# Side-chain replacements in a minibinder for a halobacterial nucleic acid-binding protein

Target, a nucleic acid-binding protein from Halobacteria: MIVVDTSAFVSLAVGDVLDIVLEEYSVHTTQHVHDELAETATSDDGHGDAADAVLDSVAAITVHESPDPSIETSRIDAGEASCIELANNEEASFLITDDLRALPELQALTDAQVAISPIVLRALVTRDVLSAAVARDRLDQIAQSRDWLGAPIYRRAQELFE

Starting binder: SAAERRGMSKYLQNLDFAIDVGDPDAKRAVRAARKFMEKKGLTADEAIEEVVEHAGSEAQYENADRIFEEAGDPDLLEAWRRAREELRQ

All structures and binding effects here are model predictions, and experiments might show otherwise.

## Step 1: Q13→I and D20→E

On the binder's first helix, Q13 hydrogen-bonded to target S26. D20 hydrogen-bonded to target Y25 and T126, lay against A123 and formed a salt bridge with R127.

The short version for this pair: much worse predicted binding. I13, which has no polar group, lost steady contact, while E20 kept the aspartate's partners. The missing S26 bond was a plausible cost, but the longer acid may also have fitted poorly. The starting design remained the current lead.

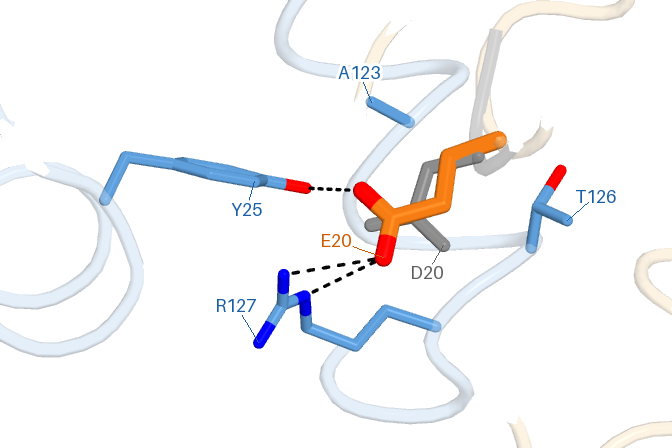
D20→E near target Y25, A123, T126 and R127, with the old side chain gray, the new one orange and target residues blue. Each close-up shows one of several predicted models, with close polar atoms joined by dashes; the text goes by what most predictions agree on, which may be fewer bonds.

## Step 2: F17→N and K35→N

Binder F17, on the first helix, packed against target I2, Y25, F94, V120 and A123. K35, on the second, formed a salt bridge with target E91.

These replacements yielded a far looser predicted binder, and neither was kept. N17 reached only Y25 and F94, and N35 had no lasting partner. Reduced hydrophobic burial and the lost charge pair could both have contributed.

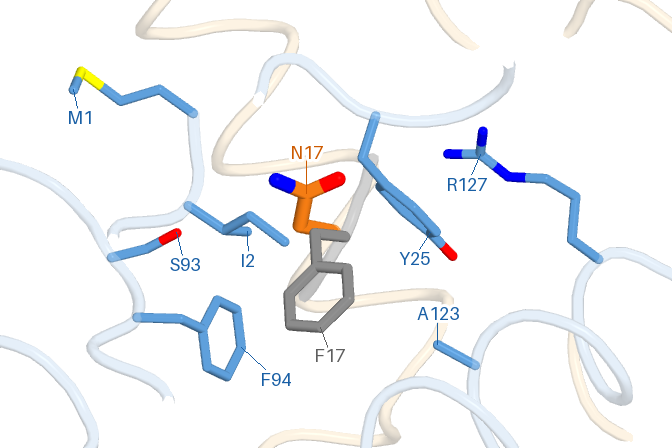
F17→N among target I2, Y25, F94 and A123.

## Step 3: P24→D and Q60→N

Binder P24, in a loop, only grazed target Q113, while Q60, on the fourth helix, rested on target T126.

Relative to the current lead, the pair was predicted to be very detrimental to binding, and it was dropped. The variant could not be placed reliably on the target. Such modest contacts did not explain the loss, although removing proline may have loosened the loop.

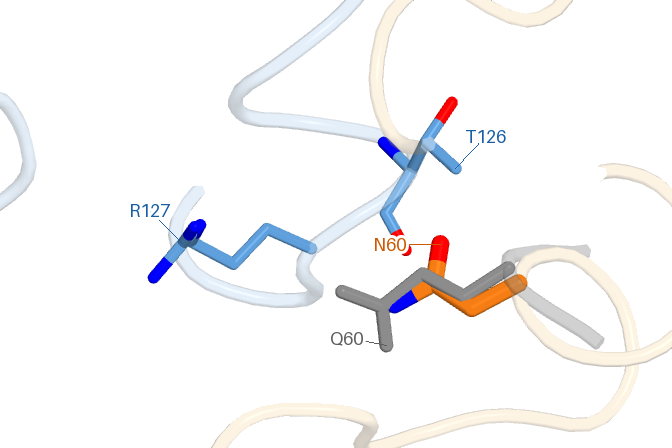
Q60→N beside target T126 and R127.

## Step 4: D20→F

This replacement removed the binder carboxylate that bridged target Y25 and R127.

The short version for D20→F: binding was predicted to be much weaker, so aspartate stayed. No trustworthy bound arrangement emerged. A phenyl ring can supply neither the side-chain hydrogen bond nor the salt bridge, and its bulk may have crowded the site.

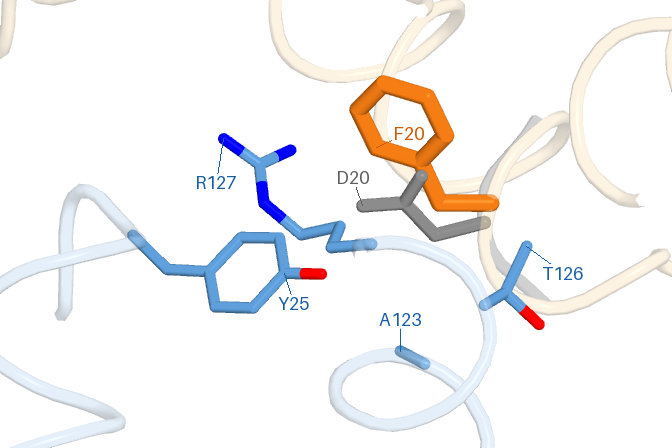
D20→F beside target Y25, A123, T126 and R127.

## Step 5: R6→H

Binder R6, in a loop near the N-terminus, formed a salt bridge with target E23 and hydrogen-bonded to its backbone.

R6→H yielded a binder predicted to be about equivalent to the current lead, which was retained. H6 made no steady target contact, suggesting that the arginine's bonds had added little. Exposed salt bridges often contribute weakly because water competes for both charges.

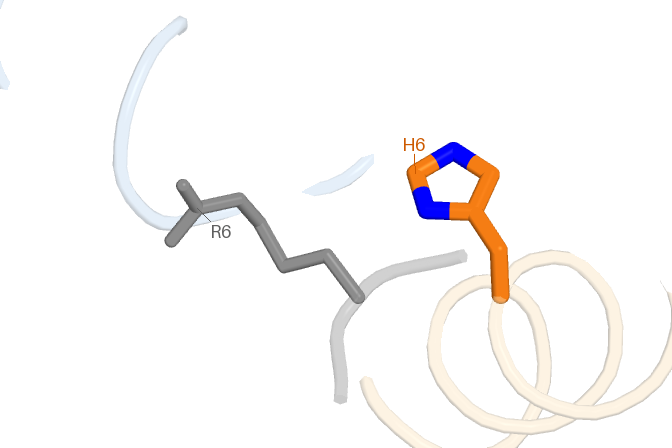
R6→H with the old binder overlaid on the new pose and no target residue near enough to draw.

## Step 6: D16→E and F17→K

Binder D16 just brushed target R127, while its neighbor F17 covered the hydrophobic patch around target I2, Y25 and F94.

The pair was expected to be highly detrimental to binding and was discarded. The variant's position on the target was uncertain. Putting a charge on a nonpolar patch seemed the likelier cause, though D16→E was not tested separately.

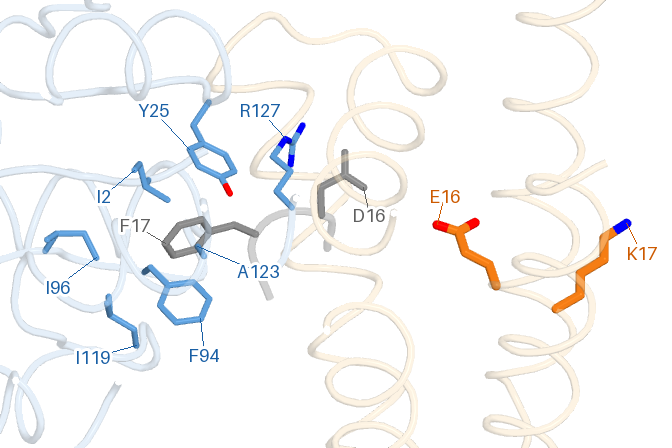
F17→K and D16→E overlaid on the earlier pose, near target I2, Y25, F94 and R127.

## Step 7: F17→E

Here the binder's F17 was replaced alone, exchanging the ring that spanned target I2, Y25, F94, V120 and A123 for an acid.

The short version for F17→E: worse computed binding, so phenylalanine stayed. E17 still touched I2, Y25 and F94 and gained a hydrogen bond to the target's M1 backbone, but it missed V120 and A123. The new bond apparently could not make up for poorer nonpolar coverage.

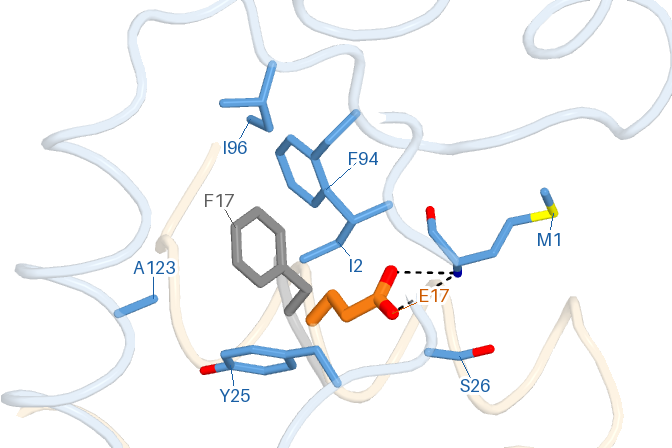
F17→E near target M1, I2, Y25, F94 and A123.

## Step 8: Q13→E and N14→E

Binder Q13 hydrogen-bonded to target S26. Next along the helix, N14 bonded to the backbone of target M1 and E91 and lay against S93.

Together, the replacements left predicted binding about equal to that of the current lead, and they were not adopted. E13 kept the S26 bond, while E14 bonded to the M1 backbone and to S93. This polar edge seemed to accept acids that could still form hydrogen bonds.

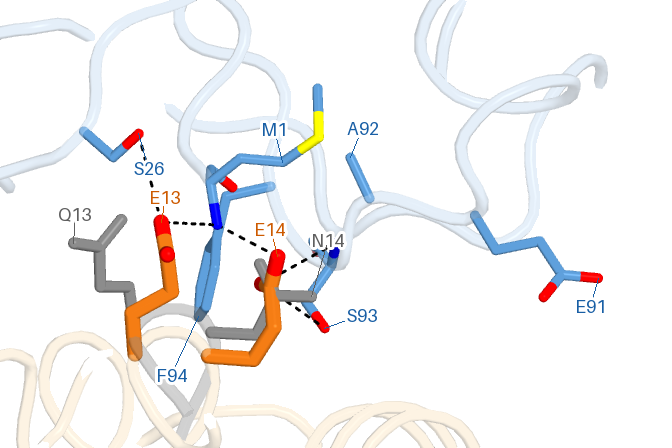
Q13→E and N14→E near target M1, S26, E91 and S93.

## Step 9: V21→R

Binder V21, on the first helix, nestled against target F94 and I119.

V21→R was predicted to be very detrimental to binding and was rejected. The model found no convincing placement for it. Arginine was probably too long for this nonpolar spot, and its charge may have been unwelcome near target R122.

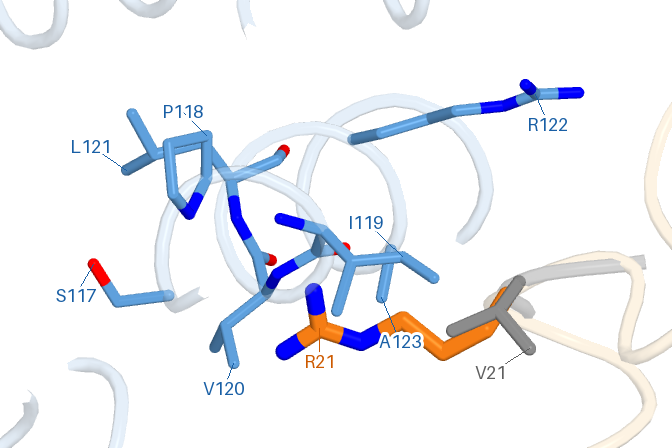
V21→R overlaid on the earlier pose, near target I119, V120, R122 and A123.

## Step 10: R28→N

Binder R28, on the second helix, lay across target S93, D111 and Q113 and hydrogen-bonded to the D111 backbone.

The short version for R28→N: much better predicted binding, making this variant the current lead. N28 packed against S93 and bonded to its backbone. Elsewhere, binder A2, K10 and Y11 gained hydrogen bonds to target E23, E90 and E91, respectively, although F17 lost touch with V120. The shorter side chain may have let the whole binder settle more favorably.

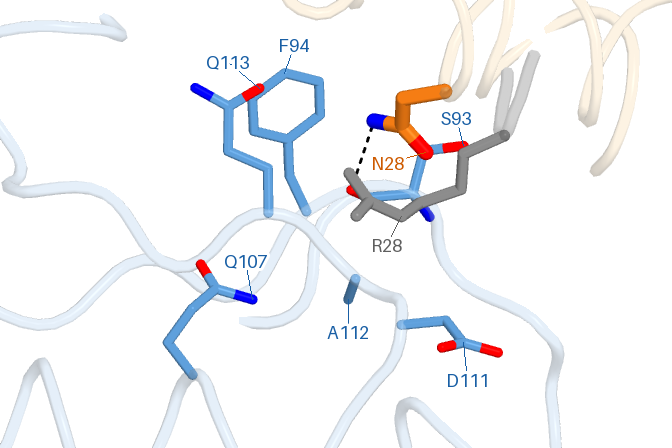
R28→N near target S93, F94, D111 and Q113.

## Step 11: D16→L and V21→T

In the current lead, binder D16 had no steady partner. V21 packed against target F94 and I119, and its backbone hydrogen-bonded to target R122.

The pair yielded a tighter predicted binder, which became the current lead. L16 only skimmed R127, and T21, branched like valine and similar in size, kept the same contacts. Binder R5 gained contacts with target L22 and Y25, and N28 with F94, while a few around target M1 and A92 disappeared. The local contacts did not explain the gain, and neither replacement could be credited alone.

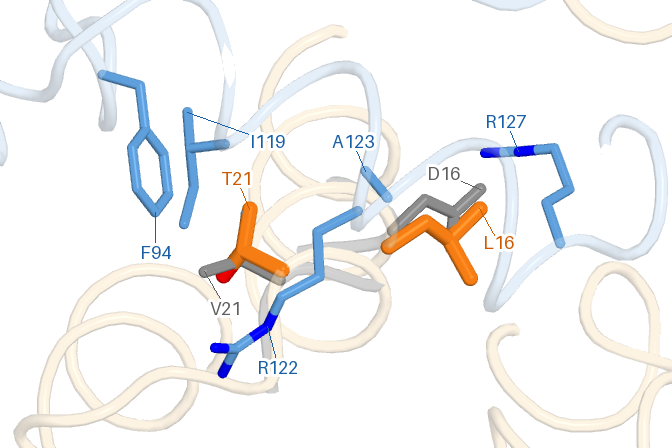
V21→T and D16→L near target F94, I119, R122 and R127.

## Step 12: L16→M and F17→R

Binder L16 sat at the fringe of target R127, and F17 now packed against target I2, Y25, F94, I96 and A123.

Relative to the current lead, this pair was expected to be very detrimental to binding, and it was set aside. No dependable complex was obtained. A charge on the hydrophobic patch was again the probable cause, although methionine's share was unknown.

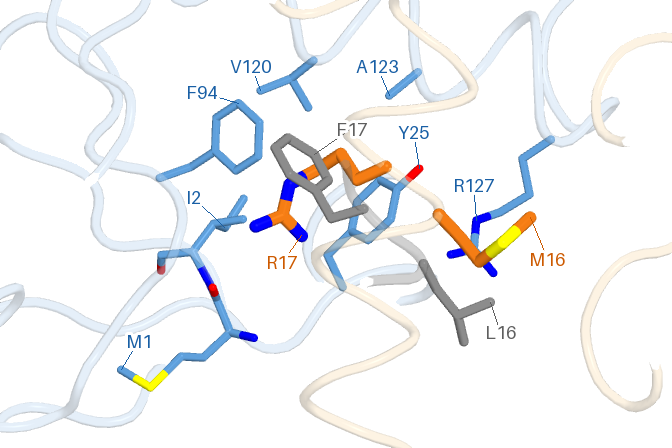
F17→R and L16→M overlaid on the earlier pose, near target I2, Y25, F94 and R127.

## Step 13: N14→T and K35→N

Binder N14 bonded to the backbone of target M1 and E91, and binder K35 paired with the charge of that same glutamate.

The short version for these two: worse modelled binding, so neither was carried forward. T14 kept only the M1 bond and its packing on S93, and N35 scarcely reached E91. Binder K10 and Y11 also lost their hydrogen bonds to target E90 and E91. A weakened polar network around E91 could account for the result.

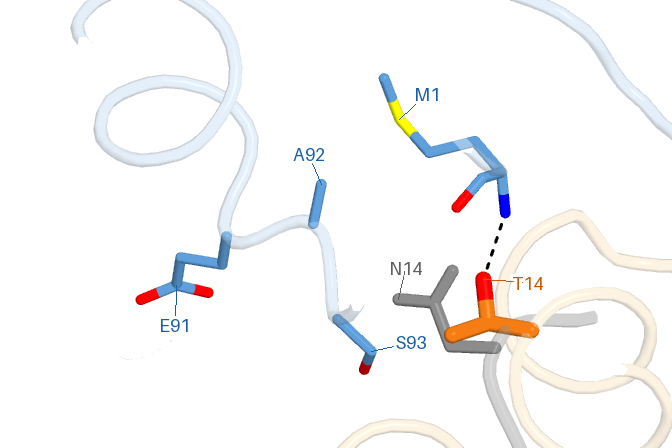
N14→T beside target M1, E91, A92 and S93.

## Step 14: Q13→Y

Binder Q13 still held its hydrogen bond to target S26.

Q13→Y yielded a looser predicted binder, leaving the current lead unchanged. Y13 leaned on S26 without bonding to it. Isoleucine had also lost this bond, whereas glutamate had preserved it, suggesting that the bond mattered more than added bulk.

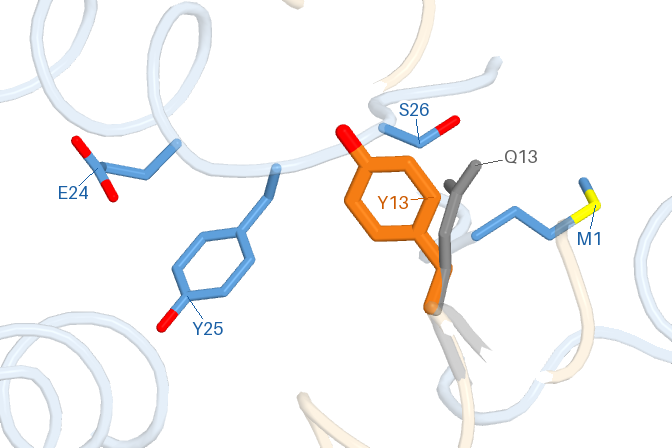
Q13→Y near target M1, E24, Y25 and S26.

## Step 15: N14→Y

The compact amide of binder N14 linked the backbone of target M1 and E91 while resting on S93.

N14→Y was predicted to be very detrimental to binding and was not kept. Y14 spread over target M1, E91, A92 and S93 and bonded to the E90 and E91 backbone, but lost the M1 bond. Binder Y11 also stopped packing on E91, and F17 on I96. The large ring may have displaced its neighbors despite making contacts of its own.

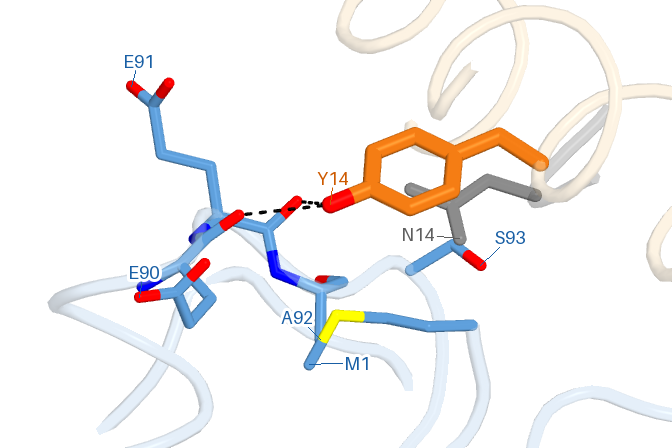
N14→Y near target M1, E90, E91, A92 and S93.

## The overall best design

The best design came from step 11 and carried D16→L, V21→T and R28→N. It was predicted to bind far better than the starting design, with a confidently modelled interface.

Final binder: SAAERRGMSKYLQNLLFAIDTGDPDAKNAVRAARKFMEKKGLTADEAIEEVVEHAGSEAQYENADRIFEEAGDPDLLEAWRRAREELRQ

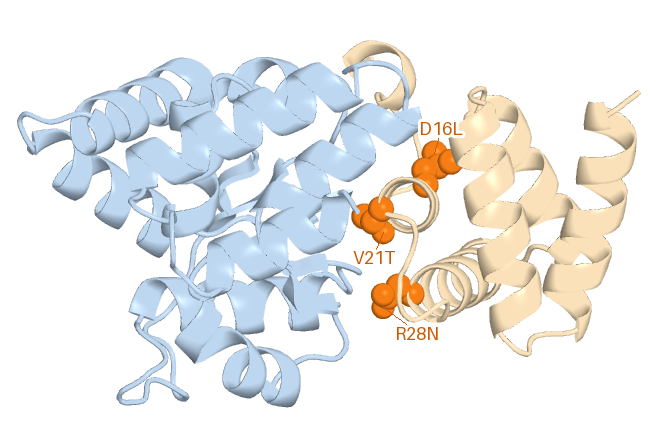
The final complex, with the target pale blue, the binder pale orange and side chains that differ from the start shown as orange spheres.

## What this target wants from a binder

The predictions favored an interface built on the binder's first helix. Phenylalanine at position 17 covered target I2, Y25, F94, I96 and A123, and aspartate at 20 engaged target Y25 and R127. Position 21 suited a small branched side chain against target F94 and I119, with threonine arriving alongside leucine at 16.

Around this center, the predictions favored polar side chains of modest size: a hydrogen-bonding partner for target S26 at binder position 13, and asparagine at 14 near target M1 and E91, though glutamates at both were tolerated together. Asparagine at 28, beside target F94 and Q113 in the final design, was strongly preferred to arginine. Lysine at 35 paired with target E91, but its value was never isolated, while the salt bridge from binder R6 appeared dispensable.

The predictions argued against polar or charged side chains at binder position 17, arginine at 21, aromatic rings at 13, 14 or 20, and the combination of P24→D with Q60→N.